The starting design is a nanobody directed at the putative ribonuclease P protein subunit p14 of Stichopus japonicus, or possibly one domain of it. All structures and binding outcomes here are computed, and none has been measured.

Target: MEGEFERIVLKSPQYHYMMVQLDLFGAKANFDSDLFKNLIMKALKGLHGDVGGSISVDIIRFEKKSLKSILRVPSIGLVKVWSALTLYSSHNDKPCHFKVSKVSPHLPSLSVNSRDFTSELLLEKV

Starting nanobody: EVQLVESGGGVVQPGGSLRLSCVASRIILSIHLMAWYRQTPGNQRDWLATIDIFDKLYYADSVKGRFTVSRDNAKNTVYLQMNSLRPEDTALYYCRDVYSDYWGQGTLVTVSS

Here is the predicted structure of the unmutated complex.
């Protein structure tokens, strides 16, 4: 399709990327990426029902020791994913919290905070 | 600009009690996930208790049965009632709004004879 009107329409990004860390309040757990994703999908279904459960959330990176991750979510589902993660507070009767530290339509959008520079490089390798 | 102010710390004898307060501004505490932590010199902050937006309460094993977290929505305040205090409870105590990841400045509790 080559209409001039389409060229002046601002393109909406298809995906957003979310930097997310699961805080277990000091509890030790052996989370792999599958369990981490299952928890995310549980949060989505719990808040938004089957609509939330149908959102395609991809884990692009996952660091097992820190429980830091980068998620790719469809932009149309971003608000539902963000709200579900923020409000989710309990797993197996233990407190938990998904801390969303950054949301961007671009994966290279990294913090340049010098204190966190090494941690951000390690996150890219998960 | 979330602001959290802890108070109620002080010096108390072993077996004594204190109630800590955390007053918030710029947030409505009843719709936030609030937690209490403590820190001794040279160590990381240790989680103690959490109250969620449904008023469910969670406690670390080290304080379960001795400490109680509660909320007064009219005063926009979260409390930590500390009973049967021990010398190892001596620490700087912080409240945290988990949603904003904001921490207060802390209030010092010293348990000593």

Numbering runs sequentially along each chain, without an antibody numbering scheme. The nanobody's CDR3 lies across a target strand and helix: Val98 rests on the target's Phe25 and His97, and Tyr99 on its Thr86, Leu87 and His97. Nearby, Arg96 and Asp101 form salt bridges with the target's Asp23 and Lys99, respectively.

In CDR2, Asp52 hydrogen-bonds to target Ser89, and Tyr58 covers the target loop at Ser90, Asp93, Lys94 and Pro95. Leu33 of CDR1 meets target Ser89 and His97, while framework Trp47 meets target Phe25 and Pro95.

Each design changes the nanobody and is compared with the baseline, the best design up to that point.

## Valine at 53

How does Ile53 to Val change affinity for the target? It probably leaves it about the same. Either CDR2 side chain only grazes target Leu87, so the missing methyl group seems to matter little. Asp52 gains packing against target Ser89, but the baseline stays.

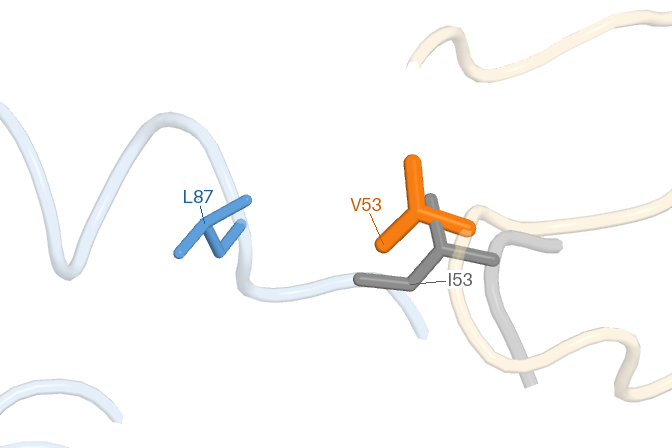
Ile53 to Val beside target Leu87, with the old side chain gray, the new one orange and target residues blue. Only one of the repeated predictions is pictured each time, with dashes for its possible hydrogen bonds; a bond that most other predictions lack is treated as absent in the text.

## Proline at 101

Is predicted binding diminished by Asp101 to Pro? Yes, greatly, and the nanobody has no reliable placement. Proline cannot keep the salt bridge to target Lys99, and it also constrains the CDR3 backbone. Either effect could be responsible.

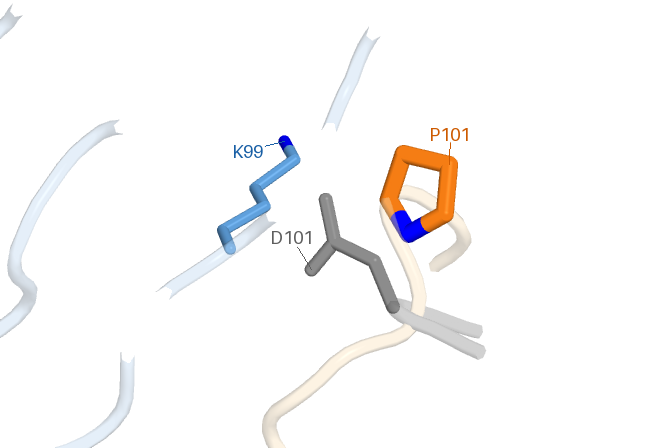
Asp101 to Pro near target Lys99, overlaid on the earlier pose.

## Leucine at 98

Would Val98 to Leu make the nanobody bind any differently from the baseline? Yes, far more weakly by prediction, with no dependable pose. Valine fits against the rings of target Phe25 and His97. Leucine is also hydrophobic, but is longer and branches farther out, which may spoil a close fit.

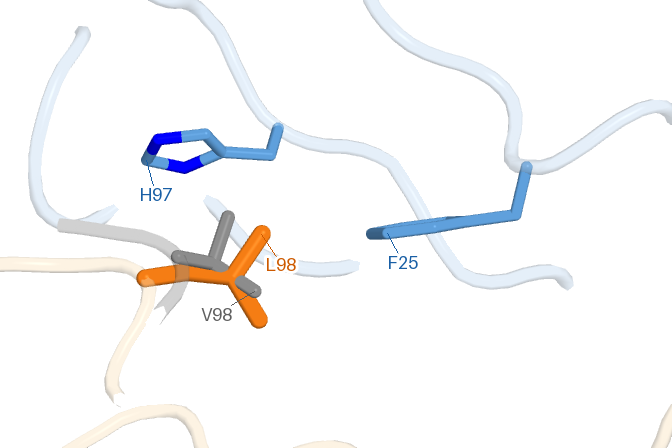
Val98 to Leu beside target Phe25 and His97.

## Asparagine at 58

How is predicted binding affected by Tyr58 to Asn? Positively. Asparagine gives up the ring's contacts with target Asp93 and Lys94, keeps Pro95 and hydrogen-bonds to Ser90. The nanobody's Thr50, Asp52 and Ile53 also come to rest on target Phe25, Ser89 and Leu87, respectively, suggesting that a smaller residue lets CDR2 settle closer. This becomes the baseline.

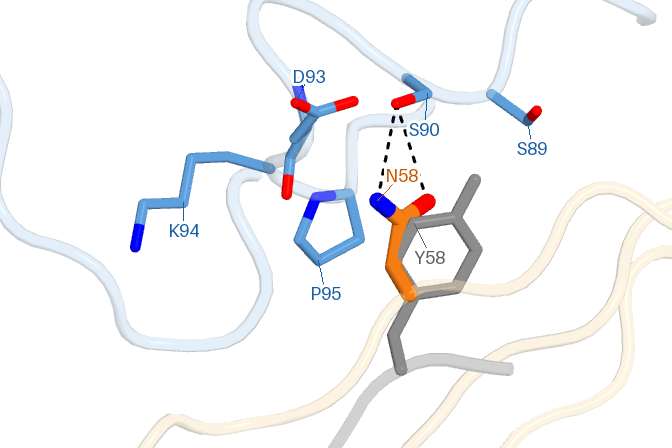
Tyr58 to Asn beside target Ser89, Ser90, Asp93, Lys94 and Pro95.

## Serine at 58

In the model, does Asn58 to Ser tighten or loosen the complex? It loosens it. Serine still touches target Pro95 but loses the hydrogen bond to Ser90, perhaps because it is too short to reach both.

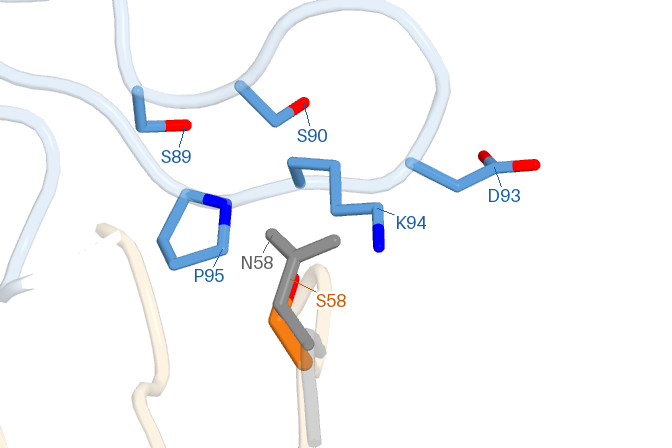
Asn58 to Ser beside target Ser90 and Pro95.

## Threonine at 99

How does Tyr99 to Thr change affinity? It probably lowers it sharply, and no convincing complex emerges. In the baseline, this CDR3 tyrosine lies against target Thr86 and His97 and hydrogen-bonds to the Thr86 backbone. Threonine retains a hydroxyl but lacks the ring's reach and flat surface.

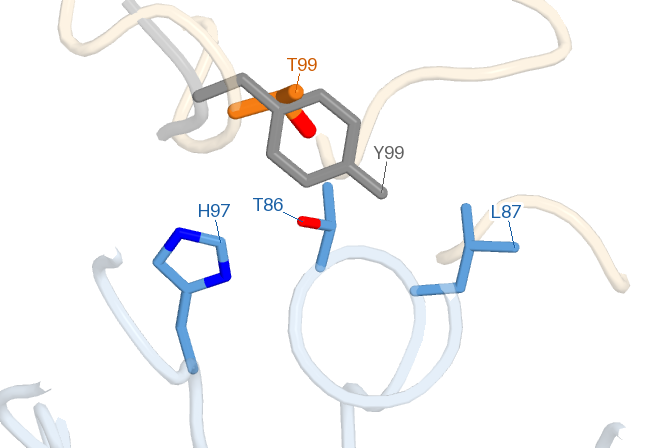
Tyr99 to Thr near target Thr86, Leu87 and His97.

## Glycine at 35, glutamine at 58

Is modelled binding diminished by Ala35 to Gly together with Asn58 to Gln? Yes, severely, leaving the pose uncertain. Glycine removes a CDR1 methyl group that brushes target Phe25, while glutamine lengthens the side chain fitted to target Ser90 and Pro95. Their effects cannot be separated.

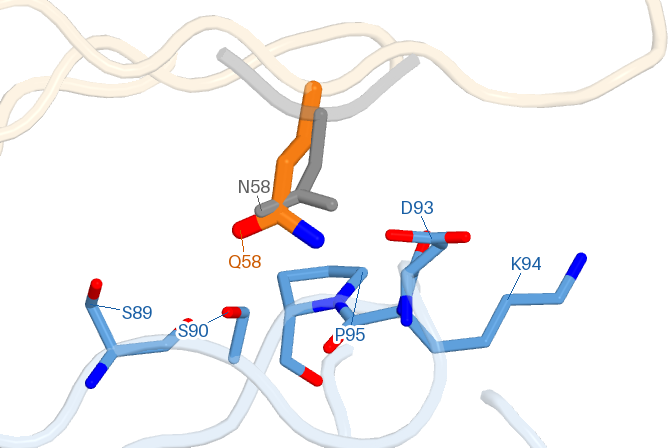
Asn58 to Gln near target Ser90 and Pro95.

## Glutamine at 52, tyrosine at 96

Would Asp52 to Gln with Arg96 to Tyr alter binding? Yes, it is expected to be much weaker, and the model finds no trustworthy arrangement. The pair replaces both the hydrogen-bond partner of target Ser89 and the positive charge facing target Asp23. Either loss could matter.

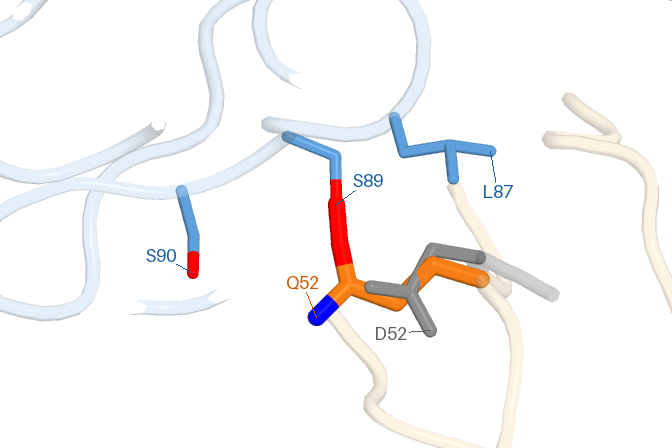
Asp52 to Gln near target Leu87, Ser89 and Ser90.

## Alanine at 33, leucine at 52

How is predicted binding affected by Leu33 to Ala plus Asp52 to Leu? Very negatively, with no settled pose. Alanine strips away most of the side chain touching target Ser89 and His97, and leucine cannot replace aspartate's hydrogen bond to Ser89. Neither change can be singled out.

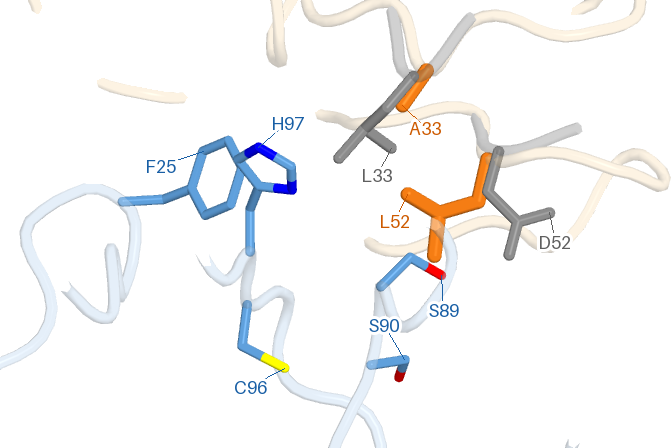
Leu33 to Ala and Asp52 to Leu near target Phe25, Ser89, Ser90 and His97, overlaid on the earlier pose.

## Phenylalanine at 35

In the model, does Ala35 to Phe tighten or loosen the complex? It loosens it greatly, and the nanobody's position becomes unclear. Alanine's faint contact with target Phe25 might suggest spare room, but a whole ring probably crowds the interface or the nanobody's own side chains.

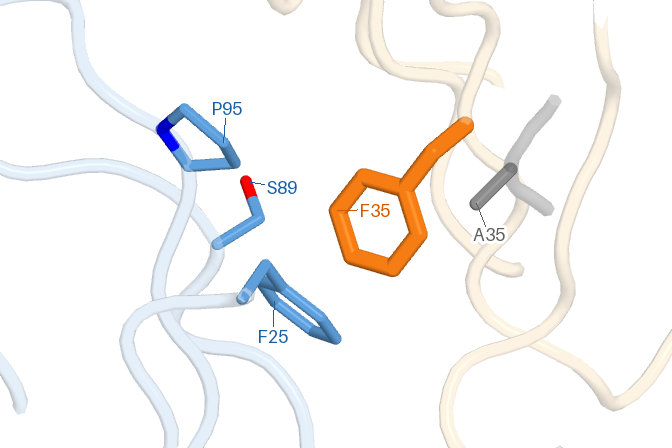
Ala35 to Phe near target Phe25, Ser89 and Pro95.

## Lysine at 58

How does Asn58 to Lys change affinity? It probably lowers it a great deal, with no reliable docking. A compact amide at target Ser90 and Pro95 gives way to a long, charged chain. Target Asp93 is nearby, but so is Lys94, and this loop may suit neither the length nor the charge.

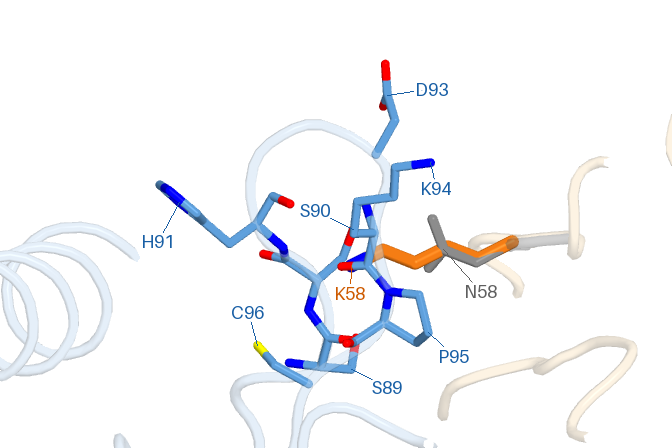
Asn58 to Lys along the target loop from Ser89 to Cys96, overlaid on the earlier pose.

## Valine at 53, glycine at 100

Is predicted binding diminished by Ile53 to Val with Ser100 to Gly? No, it is enhanced, and both changes enter the baseline. Valine withdraws to the edge of target Leu87, while the nanobody's Phe54 now packs there. Leu33 loses contact with target Ser89, and Asn58 loses its hydrogen bond to target Ser90.

Neither serine nor glycine at 100 touches the target consistently, so the contacts do not readily explain the gain. Glycine may ease the CDR3 backbone, since Val53 alone made little difference earlier, but Gly100 is never tested separately.

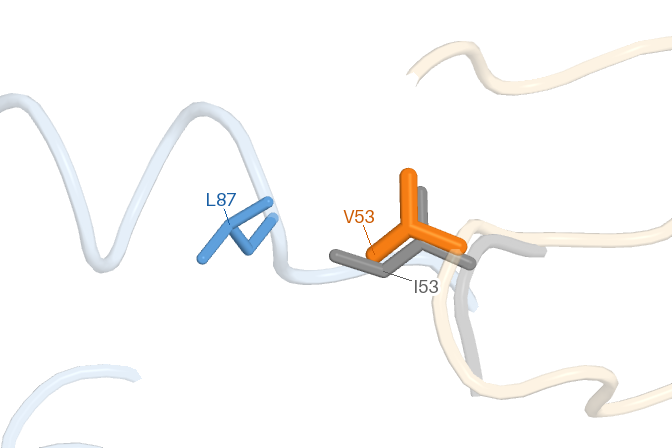
Ile53 to Val beside target Leu87.

## Glutamine at 99

Would Tyr99 to Gln make the nanobody bind any differently? Yes, much more weakly in the model. Glutamine only skims target Thr86 and His97 and loses the backbone hydrogen bond. A flexible polar chain appears to be a poor substitute for a rigid ring bearing a hydroxyl.

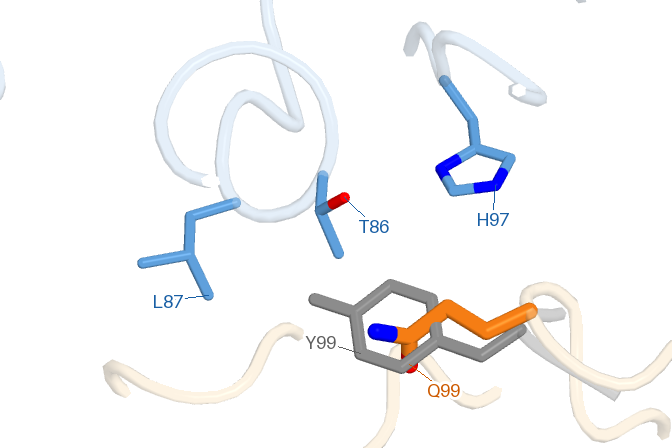
Tyr99 to Gln beside target Thr86, Leu87 and His97.

## Leucine at 58

How is predicted binding affected by Asn58 to Leu? Very positively, making this the new baseline. Asparagine by now rests only on target Pro95, whereas leucine also packs against Ser90 and Asp93. The two have similar branched shapes, but leucine probably covers the loop's carbon surfaces without burying an amide that lacks a partner.

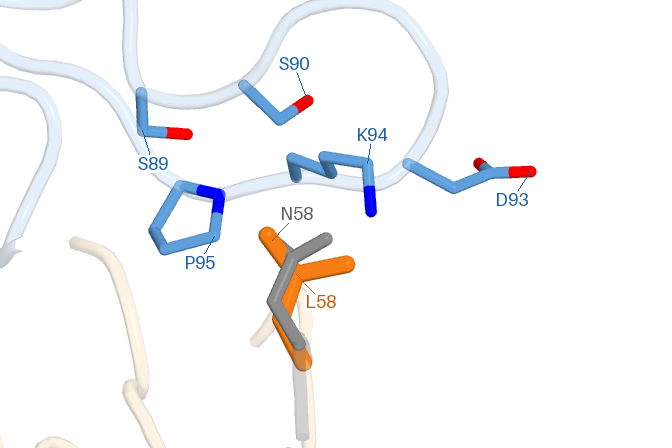
Asn58 to Leu beside target Ser90, Asp93 and Pro95.

## Histidine at 58

In the model, does Leu58 to His tighten or loosen the complex? It loosens it. Histidine keeps leucine's partners, reaches target Lys94 and hydrogen-bonds to Ser90, against which the nanobody's Lys56 also packs. However, Phe54 leaves target Leu87, so the ring may gain local contacts at the expense of how CDR2 sits overall.

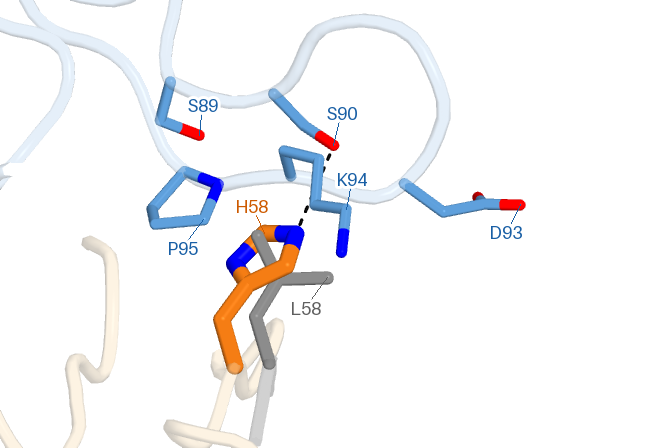
Leu58 to His beside target Ser90, Asp93, Lys94 and Pro95.

## Lysine at 99

How does Tyr99 to Lys change affinity? It probably lowers it steeply. Lysine loses both the packing and the hydrogen bond at target Thr86, and merely brushes His97. Length without the ring seems insufficient here.

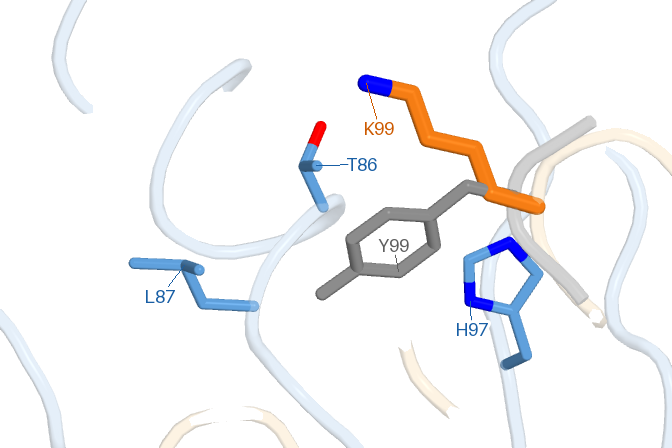
Tyr99 to Lys near target Thr86, Leu87 and His97.

## Glycine at 98

Is modelled binding diminished by Val98 to Gly? Yes, greatly. Glycine loses target Phe25 and only grazes His97 and Lys99. The nanobody's Leu33 and Ala35 pack against Phe25 instead, apparently without compensating. With leucine also faring badly, this spot seems to need something close to valine's size and shape.

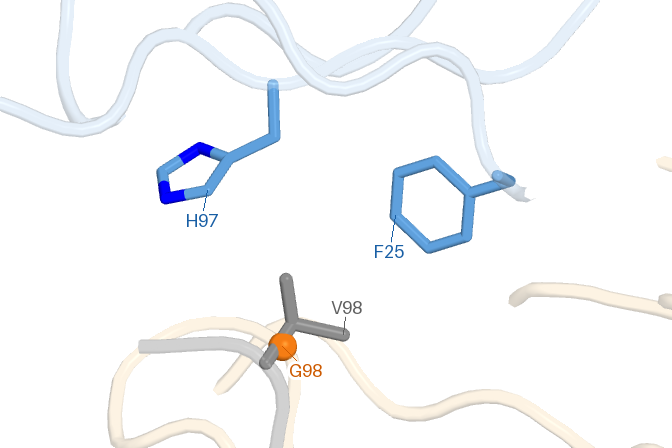
Val98 to Gly beside target Phe25 and His97.

## Tyrosine at 58

Would Leu58 to Tyr, restoring the starting residue, alter binding? Yes, it is predicted to be far weaker. Tyrosine touches target Ser90, Lys94 and Pro95, but not Asp93. Thr50 leaves target Phe25, Phe54 leaves target Leu87, and Lys56 loses a hydrogen bond to target Ser90. The large ring plausibly holds the rest of CDR2 away.

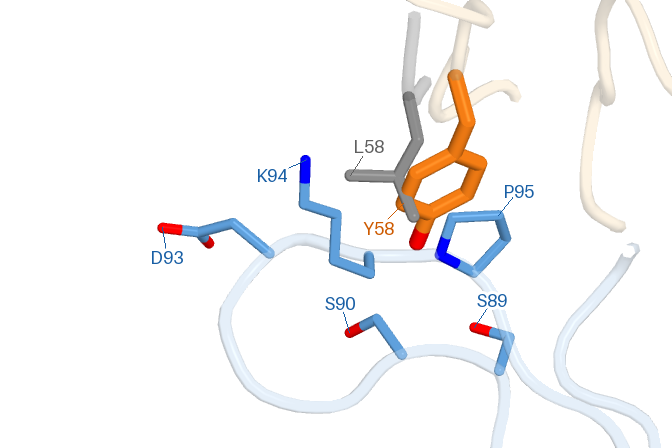
Leu58 to Tyr beside target Ser90, Asp93, Lys94 and Pro95.

## Isoleucine at 56

How is predicted binding affected by Lys56 to Ile? Negatively. This CDR2 lysine hydrogen-bonds to target Ser90, while the shorter, nonpolar isoleucine makes no lasting contact. Losing that bond is the likely cost.

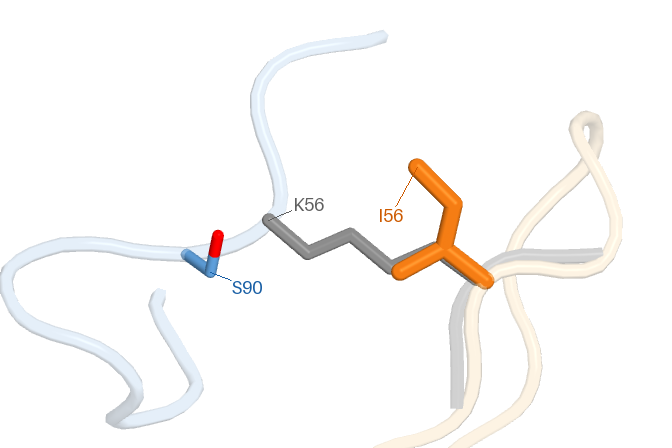
Lys56 to Ile near target Ser90.

## What the predictions favor

The best design carries Ile53 to Val, Tyr58 to Leu and Ser100 to Gly. It is predicted to bind far better than the start, with a confidently modelled interface.

Final nanobody: EVQLVESGGGVVQPGGSLRLSCVASRIILSIHLMAWYRQTPGNQRDWLATIDVFDKLLYADSVKGRFTVSRDNAKNTVYLQMNSLRPEDTALYYCRDVYGDYWGQGTLVTVSS

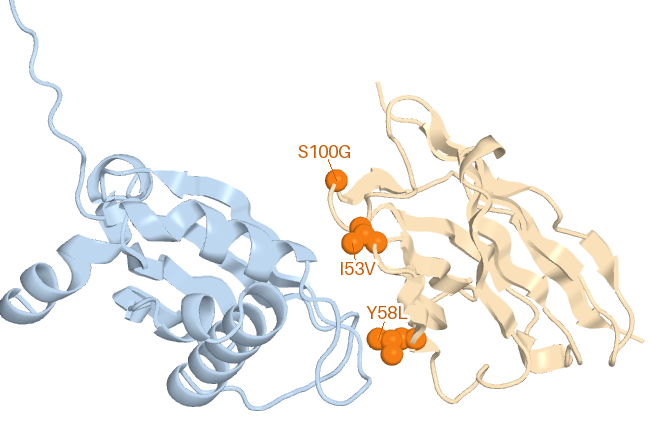
The final complex, with the target pale blue, the nanobody pale orange and side chains that differ from the start as orange spheres.

In CDR3, the predictions favor valine at 98, fitted against target Phe25 and His97, and tyrosine at 99, providing both a ring and a hydrogen bond to the Thr86 backbone. In CDR2, they favor a compact, branched residue at 58, leucine above all, against target Ser90, Asp93 and Pro95. They also favor a long hydrogen-bond donor such as lysine at 56, reaching Ser90.

Asp52 bonding to target Ser89, Arg96 pairing with target Asp23 and Leu33 resting on target His97 look worth keeping, though each was changed only alongside another residue. Trp47 and Thr50 on target Phe25, and Phe54 on target Leu87, add packing but were never varied.

The predictions argue against a bulky residue at 35, leucine or glycine at 98, and losing the ring at 99. They also disfavor proline at 101, even though the salt bridge from Asp101 is not among the final contacts. At 58, rings, lysine and the short serine are best avoided: a side chain that lets its neighbors sit well appears to count for more than one that touches more of the target.